A protein surface crowded with glutamate, lysine and arginine poses an awkward problem: a binder must displace water from these charges and offer something in return, while finding only scattered nonpolar surface to grip. Such a site, on the Leptospira interrogans adenylate/guanylate cyclase catalytic domain protein, was the target of an antibody Fv. All structures and outcomes described here were computed, and none rests on a binding measurement.

The target sequence was: MIPSFWNLEIGIGINTGSVILGTVGSERRIDTTVIGDAVDLSSGLRSLTALYKSKILISHHTYLRLHRMSEIGIRMIDSVILKERDQAVDIYEVIESDPESIKEFKLKTLELLSQGILEYKSKRFDEAAKIFRQLYREEPKDFISMIYLKRCKLYSSKPPDENWDGVFRFQTK

The starting Fv was: VH: QVQLQQSRAELARPGASVKMSCKASGYTFTNSLIQWVKQRPGQALEWIGYIIPNFGKSKNNQKFKDKATLTADKSSSTAYMQLSSLTSDDSAVYYCARRYGREGYWGQGTTLTVSS VL: DIVLTQSPAILSVTPGDSVSLSCRASQSVDTYLHWYQQRSHESPRLLITYASTLASGIPSRFSGNGSGTDFTLNINSVETEDFGMYFCQQINTAPLTFGGGTKLEIK

A model of the two together, with the target as the first chain:
């Protein structure tokens, strides 16, 4: 019997892309490596699992290579630029390993979450917050709604600039 | 204010099929999940499955995969359960239910009697 | 399938007594367990969500605790309207099974 305060949790980040084998040197010091390192991106996604309280995160590069997406529980959750990178990545969550009640909630709310994200990216932060409050009130264990609520609160008081593309940039500091 | 109204009691012969309804009111039907539960007299509750009306997606207890078919009609805010190839073991009260956070809602139940 | 074993099957008490009802799962369901009450000739009623969170409109004399495989429903100072059946349901793994129930009856 596992002690009640011990929780074994893992996070998985998955990315698809070309890699450069070590016969040519460091990818990070080459100007032509503006295209993200597939290994580094997968590591960044894995690190984000703790922040989003998700088990499996995949990039849009992996998402686009899946053939049966409608049969696999997958939802888009964020568009970000990771630390020390300059290219945006769309992040998808695989929900198949979630407890059944959480998977049920995430499935039934796919469209509402997408609507909230659309309002957020359109800078309609008050409308987005209404949606994310509804989602969070119904299921606090789906933590993405809290992340967006905090962003909506921030951006309502300190709006992003006119050219903002709806992409969240993680700070290096 | 949220209400799940189930269809009337049914009397059926062995081998027949019946279709029960569960009409939702007082809430947005398209963002809900409706569960179905069986209870034979004096016995425990038994989970049949659920349907997500917005996508028409359902999941059944394997025990009921050939017995119960779950559907929904968004325009009438109604979930349906069809039971096929009825036997006396299907005689029970059937409930629909939903949960929204800490709020639980149950229909009044539909009694099915299968008599030879 | 995850089997939920409720005990005792029958609990006879006098109004005012405090009681504890047990639900044990055959494998861990974390905190993904709900409790329901069913009075005679009525539909089930949600009491507790996620092992310990009181459902809306439920009196504070009800409480729940536990995680993993062992769960308890507590009723402080049983009232006459509390007599009936109590069921647990696990919501971690399909099929979303129920326990066999505990009948709370007047002594």
């Amino acid at each position: 019997m596992i002690p009640s305060f011990w929780n074994l949790e893992i996070g998985i980040g998955i990315n698809t892309g070309s890699v450069i084998l070590g016969t040519v040197g460091s990818e990070r010091r080459i100007d032509t490596t503006v295209i993200g390192d597939a290994v580094d991106l997968s590591s960044g996604l894995r690190s984000l699992t703790a922040l989003y309280k998700s088990k499996i995160l995949i990039s849009h590069h992996t998402y686009l290579r899946l053939h049966r997406m409608s049969e696999i529980g997958i939802r888009m959750i964020d568009s970000v630029i990771l630390k020390e990178r300059d290219q945006a990545v769309d992040i998808y969550e695989v929900i198949e390993s979630d407890p059944e009640s959480i998977k049920e909630f995430k499935l039934k709310t796919l469209e509402l979450l997408s609507q909230g994200i659309l309002e957020y990216k359109s800078k309609r932060f008050d409308e987005a917050a209404k949606i994310f409050r509804q989602l969070y009130r119904e299921e606090p264990k789906d933590f993405i709604s809290m992340i967006y609520l905090k962003r909506c609160k921030l951006y309502s008081s300190k709006p992003p600039d006119e050219n903002w593309d709806g992409v969240f940039r993680f700070q290096t500091k | 204010q949220v209400q799940l109204q189930q269809s009337r009691a049914e009397l059926a012969r062995p081998g027949a099929s019946v279709k029960m309804s569960c009409k939702a009111s007082g809430y947005t039907f398209t963002n809900s999940l409706i569960q179905w539960v069986k209870q034979r007299p004096g016995q425990a509750l038994e989970w049949i499955g659920y349907i997500i009306p917005n996508f028409g997606k359902s999941k059944n207890n394997q025990k009921f995969k050939d017995k119960a078919t779950l559907t929904a009609d968004k325009s009438s805010s109604t979930a349906y359960m069809q039971l096929s190839s009825l036997t006396s073991d299907d005689s029970a009260v059937y409930y629909c239910a939903r949960r929204y956070g800490r709020e639980g809602y149950w229909g009044q139940g539909t009694t099915l009697t299968v008599s030879s | 399938d995850i089997v939920l074993t409720q005990s005792p099957a029958i609990l006879s008490v006098t109004p005012g007594d405090s009681v504890s009802l047990s639900c044990r799962a055959s494998q861990s369901v974390d905190t993904y367990l709900h409790w329901y009450q069913q009075r005679s000739h009525e539909s089930p009623r949600l009491l507790i969500t996620y092992a310990s969170t009181l459902a809306s409109g439920i009196p504070s004399r009800f409480s729940g605790n536990g995680s993993g495989t062992d769960f308890t429903l507590n009723i402080n100072s049983v009232e006459t309207e509390d007599f009936g059946m109590y069921f647990c349901q696990q919501i971690n793994t399909a099929p979303l099974t129920f326990g066999g129930g505990t009948k709370l009856e007047i002594k």

Residues are numbered sequentially along each chain. Each step was compared with the parent sequence, meaning the best design up to that point.

The first step combined heavy-chain Lys57→Arg/Gly101→Tyr with light-chain Tyr50→Arg/Ile91→Tyr. Lys57 and Gly101 had grazed target Ser70 and Glu138, respectively; Tyr50 had hydrogen-bonded to target Glu139 and lain against Lys141, and Ile91 had made a backbone hydrogen bond with target Ser101. The variant was predicted to bind far worse and could not be placed reliably. The added tyrosines may have crowded the interface.

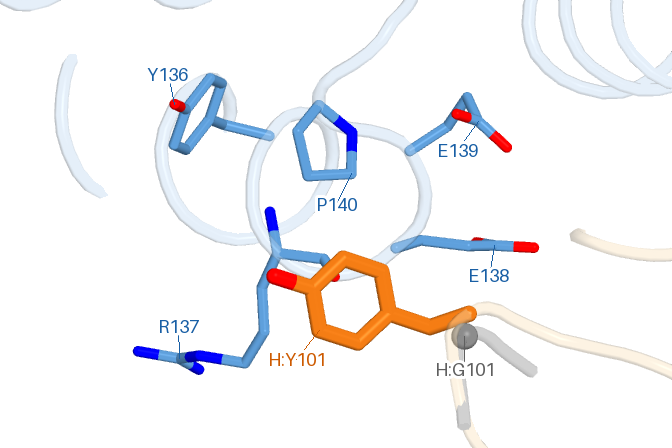
Heavy-chain Gly101→Tyr, overlaid on the parent pose near target Arg137, Glu138 and Glu139, with old side chains gray, new ones orange and target residues blue. Here and below, any dashes link polar atoms that lie close in one sampled model; a bond that most other predictions lack is treated as absent in the text.

The second step made heavy-chain Tyr27→Trp/Ser32→Phe/Lys57→Arg and light-chain Leu96→Ile. The heavy-chain residues had only brushed the target, whereas Leu96 had rested on target Glu100. The set was predicted to be neutral and was not kept. Ile96 preserved that contact and the other new residues remained peripheral, which probably explained the indifference.

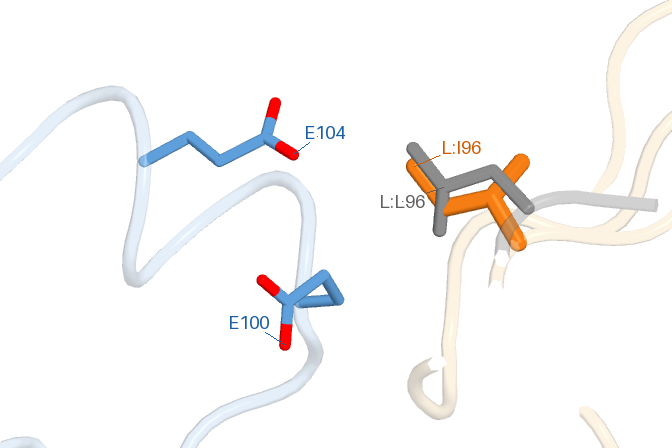
Light-chain Leu96→Ile beside target Glu100 and Glu104.

Heavy-chain Asn31→Leu/Tyr100→Arg and light-chain Thr31→Asp/Ile91→Leu came next. Asn31 and Thr31 had scarcely reached target Lys108 and Lys141, respectively, while Tyr100 had leaned on target Glu138 and Ile91 on Ser101. This variant outperformed the parent sequence by a wide margin in silico and replaced it. Heavy-chain Leu31 made a backbone hydrogen bond to target Lys108 and packed against Gln134 and Glu138, while Arg100 lay along target Arg137 and Glu138. Light-chain Asp31 formed a salt bridge with target Lys141, and Leu91 added hydrogen bonding to target Ser101. Turning marginal positions into real contacts plausibly helped, though no swap was isolated.

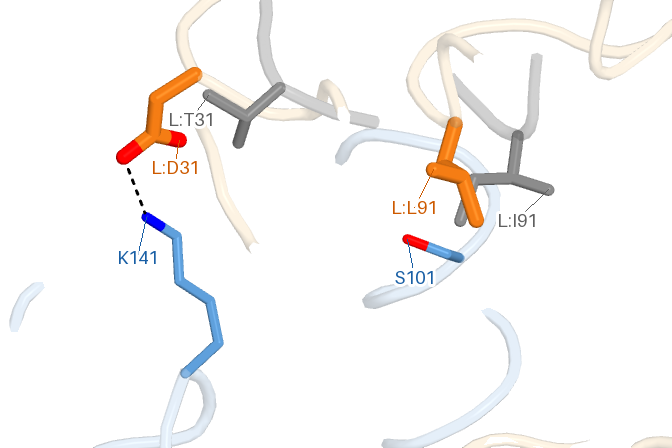
Light-chain Ile91→Leu/Thr31→Asp with target Ser101 and Lys141.

In the fourth step, light-chain Tyr32→Phe/Leu96→Arg altered a ring that had covered target Pro99, Ile102 and Lys141, and the leucine on target Glu100. The pair was predicted to be beneficial, and both swaps were carried forward. Phe32 kept the ring's contacts, while Arg96 formed a salt bridge with target Glu100 and touched Ser101. Giving that carboxylate a positive partner was the likelier source of the gain.

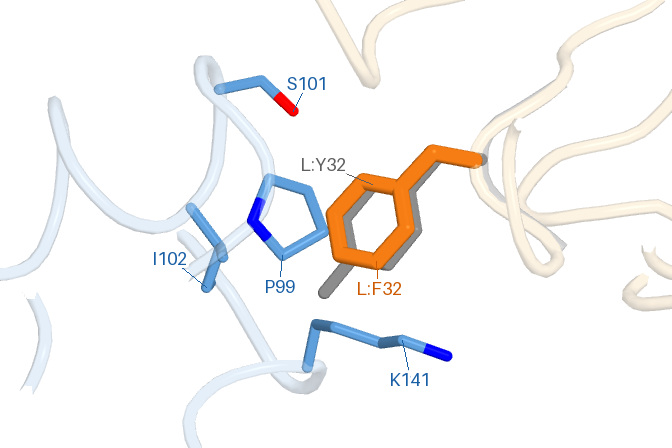
Light-chain Tyr32→Phe among target Pro99, Ser101, Ile102 and Lys141.

The fifth step introduced heavy-chain Leu33→His/Phe55→Arg and light-chain Asp30→Trp/Arg96→Lys. Leu33 and Phe55 had packed on target Glu104 and Lys108, while Asp30 and Arg96 had paired with target Lys55 and Glu100, respectively. Predicted binding was much worse. His33 hydrogen-bonded to target Glu104 and Lys108, and Trp30 found target Asn7, Leu8 and Glu9, but Arg55 made only glancing contact and Lys96 moved its salt bridge to target Glu104. The new contacts apparently did not repay the lost packing and original charge pairs.

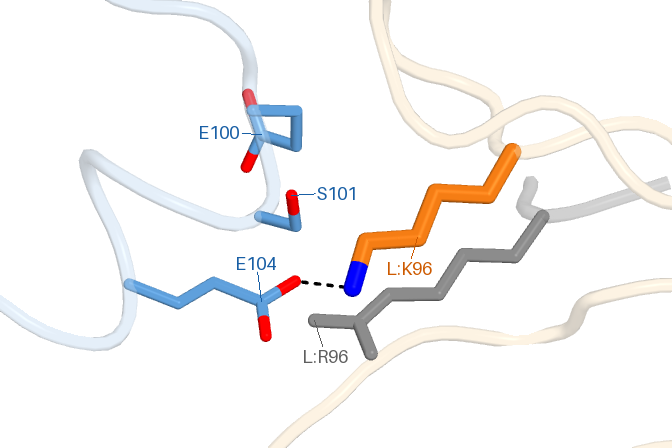
Light-chain Arg96→Lys near target Glu100, Ser101 and Glu104.

Heavy-chain Leu31→Phe was then tried with light-chain Asp30→Arg/Asn92→Gly/Thr93→Gly. Leu31 had sat among target Leu112, Gln134 and Glu138; Asp30 had paired with target Lys55, Asn92 had engaged target Pro99 and the Glu100 backbone, and Thr93 had skimmed Glu100. The combination was predicted to be strongly deleterious. The Fv adopted a different pose, with Arg30 at target Asp165, Gly92 at target Ser122 and Arg124, and Phe31 no longer on target Gln134. The reversed charge and a more flexible loop may have released the light chain.

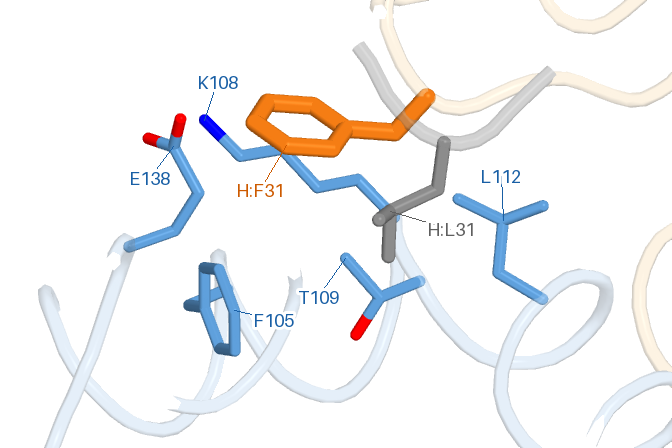
Heavy-chain Leu31→Phe near target Lys108, Thr109, Leu112 and Glu138, with the parent overlaid on the variant's pose.

The seventh step restored starting residues through heavy-chain Leu31→Asn/Arg100→Tyr and light-chain Phe32→Tyr/Arg96→Leu. These positions had contacted the target around Leu112, Arg137, Pro99 and Glu100, respectively. The variant underperformed severely in silico. Asn31 held only target Lys108, Tyr100 only target Glu138, and Leu96 could form no salt bridge, although Tyr32 packed as before. Light-chain Asp31 and Leu91, both still present, thus seemed insufficient to sustain the earlier gains.

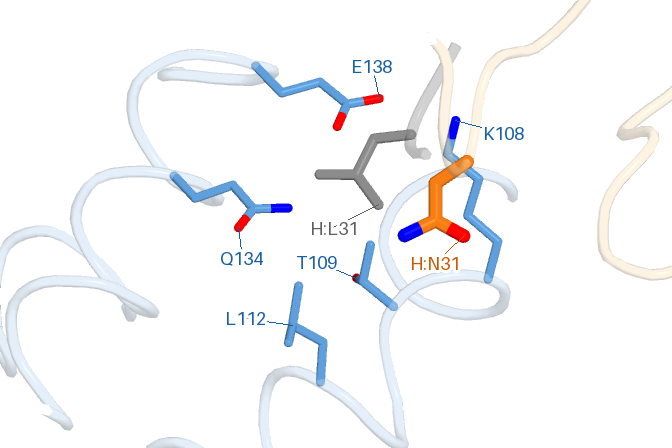
Heavy-chain Leu31→Asn with target Lys108, Leu112, Gln134 and Glu138.

Heavy-chain Leu33→Tyr/Phe55→Glu and light-chain Asp31→Gln/Tyr50→His followed. The heavy-chain pair had rested on target Glu104 and Lys108, Asp31 had bridged to target Lys141, and Tyr50 had engaged target Glu139 and Lys141. The Fv was predicted to bind much worse, and no dependable pose emerged. Both chains may have lost their footing at once.

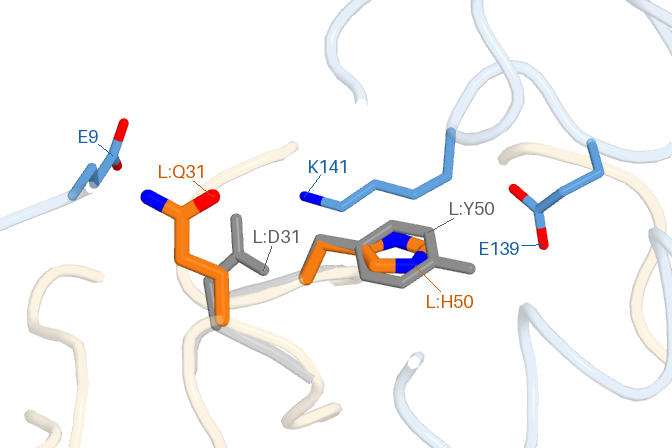
Light-chain Tyr50→His/Asp31→Gln, overlaid on the parent pose near target Glu139 and Lys141.

The ninth step, light-chain Asn92→Asp/Ala94→Asp, changed residues that had both contacted target Glu100, with Asn92 also touching target Pro99. It was predicted to be highly deleterious, leaving the complex without a trustworthy model. Repulsion between the new carboxylates and target Glu100 was the simplest explanation.

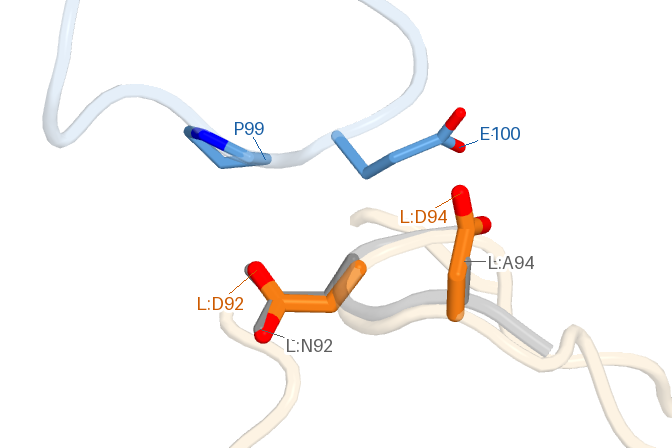
Light-chain Asn92→Asp/Ala94→Asp, overlaid on the parent pose beside target Pro99 and Glu100.

Heavy-chain Ile52→Leu/Glu103→Arg was next joined to light-chain Phe32→Tyr/Ala94→Pro. Ile52 had packed on target Glu104 and Lys108, Glu103 had paired with target Arg137, Phe32 had covered target Pro99, Ile102 and Lys141, and Ala94 had touched target Glu100. The predicted effect was neutral, so the parent sequence stood. Leu52, Tyr32 and Pro94 reproduced the old contacts, while Arg103 made no stable one. The salt bridge to target Arg137 therefore appeared dispensable, at least in this combination.

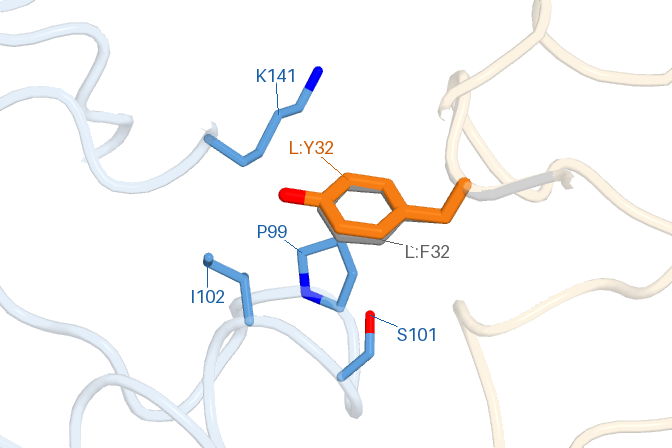
Light-chain Phe32→Tyr against target Pro99, Ser101, Ile102 and Lys141.

The eleventh step made heavy-chain Leu31→Tyr/Ser32→Tyr, at the leucine beside target Leu112 and a serine that had just reached target Lys108. In silico the variant underperformed badly, and its position on the target was uncertain. Since phenylalanine at heavy-chain position 32 had been tolerated earlier, suspicion fell more on Tyr31, perhaps too bulky for the space leucine filled.

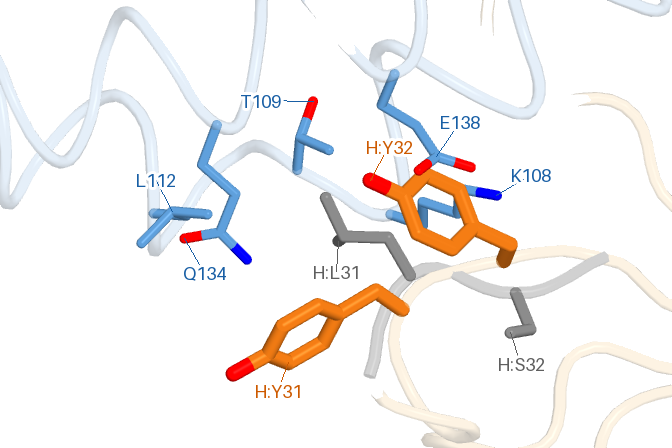
Heavy-chain Leu31→Tyr/Ser32→Tyr, overlaid on the parent pose near target Lys108, Leu112, Gln134 and Glu138.

Heavy-chain Leu33→Ile and light-chain Tyr50→Glu replaced, respectively, a contact with target Glu104 and the ring spanning target Glu139 and Lys141. Far worse binding was predicted. Ile33 still met target Glu104, but Glu50 lay close to the like charge of target Glu139. The pose shifted, and heavy-chain Leu31 lost target Gln134 and Glu138 along with its hydrogen bond to Lys108. Exchanging a hydrogen-bonding ring for a repelling acid was the probable cause.

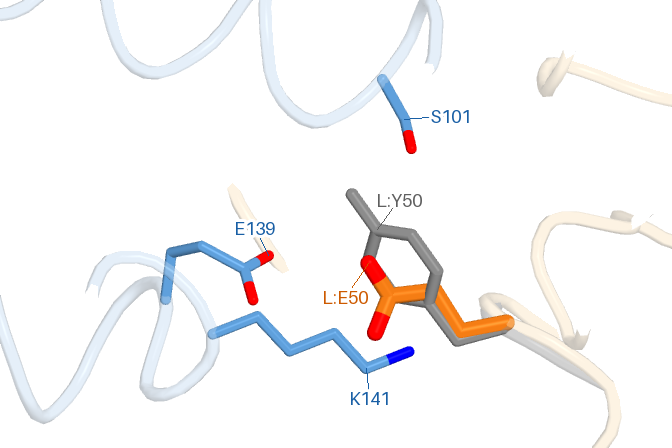
Light-chain Tyr50→Glu near target Glu139 and Lys141, with the parent overlaid on the variant's pose.

The thirteenth step combined heavy-chain Leu31→Arg/Gly101→Asp with light-chain Asp31→Ile/Arg96→Lys. Leu31 had packed around target Leu112, Gly101 had made backbone hydrogen bonds with target Arg137 and Glu138, and Asp31 and Arg96 had paired with target Lys141 and Glu100. These swaps were predicted to be strongly deleterious and gave no credible pose. With so many contacts disturbed, the loss could not be assigned to any one.

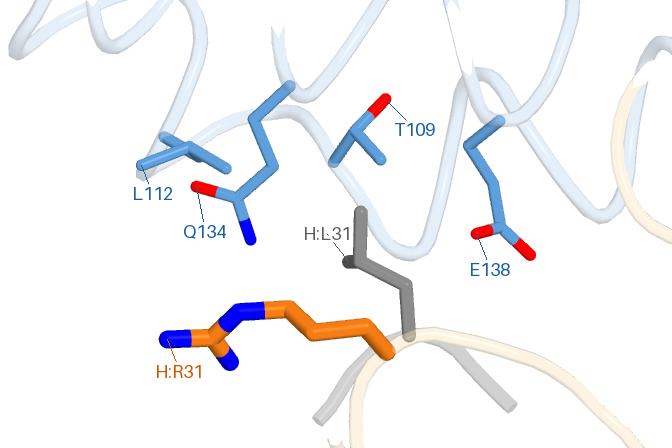
Heavy-chain Leu31→Arg, overlaid on the parent pose near target Leu112, Gln134 and Glu138.

Heavy-chain Arg99→Glu/Gly101→Ser altered an arginine that had bridged to target Glu139 and the glycine bonded to the target backbone. This variant was predicted to bind much worse. Glu99 only grazed target Lys108 and Glu138, while Ser101 of the heavy chain hydrogen-bonded to the target Arg137 backbone and packed on Glu138, without glycine's backbone pairing. Reversing a charge beside the target's adjacent glutamates probably contributed, as may the added side chain.

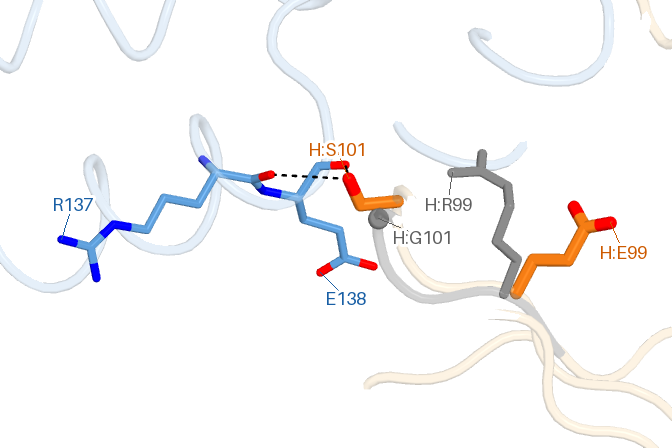
Heavy-chain Gly101→Ser/Arg99→Glu beside target Arg137 and Glu138, with the parent overlaid on the variant's pose.

The best design overall came from the fourth step, carrying heavy-chain Asn31→Leu/Tyr100→Arg and light-chain Thr31→Asp/Tyr32→Phe/Ile91→Leu/Leu96→Arg. It was predicted to bind far better than the starting Fv, with a confidently modelled interface.

Its sequence was: VH: QVQLQQSRAELARPGASVKMSCKASGYTFTLSLIQWVKQRPGQALEWIGYIIPNFGKSKNNQKFKDKATLTADKSSSTAYMQLSSLTSDDSAVYYCARRRGREGYWGQGTTLTVSS VL: DIVLTQSPAILSVTPGDSVSLSCRASQSVDDFLHWYQQRSHESPRLLITYASTLASGIPSRFSGNGSGTDFTLNINSVETEDFGMYFCQQLNTAPRTFGGGTKLEIK

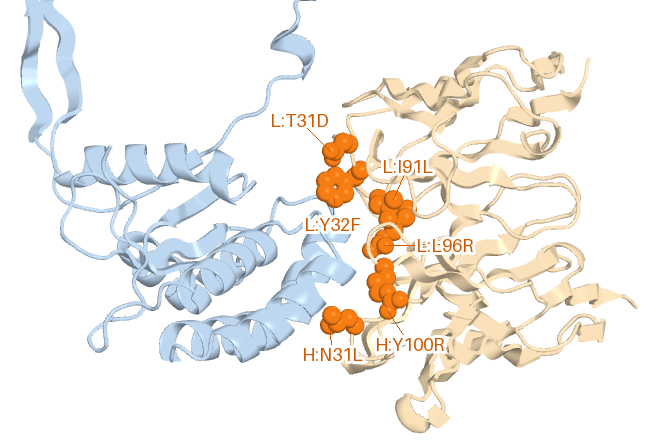
The final complex, with the target pale blue, the binder pale orange and side chains that differ from the start as orange spheres.

Although swaps were always tested in groups, the predictions favored a consistent pattern of complementary charges: light-chain Arg96 for target Glu100, heavy-chain Arg98 and Arg99 for target Glu138 and Glu139, and light-chain Asp30 and Asp31 for target Lys55 and Lys141. Between these, they favored a medium-sized aliphatic residue at heavy-chain 31, nonpolar side chains at heavy-chain 33, 52 and 55, either phenylalanine or tyrosine at light-chain 32, and tyrosine at light-chain 50. Heavy-chain Arg100 and Gly101 and light-chain Leu91 and Asn92 completed the modelled fit, the last three through backbone hydrogen bonds. The predictions argued against acids facing target Glu100 or Glu139, aromatic or charged residues at heavy-chain 31, and any of the side chains tried in place of heavy-chain Gly101.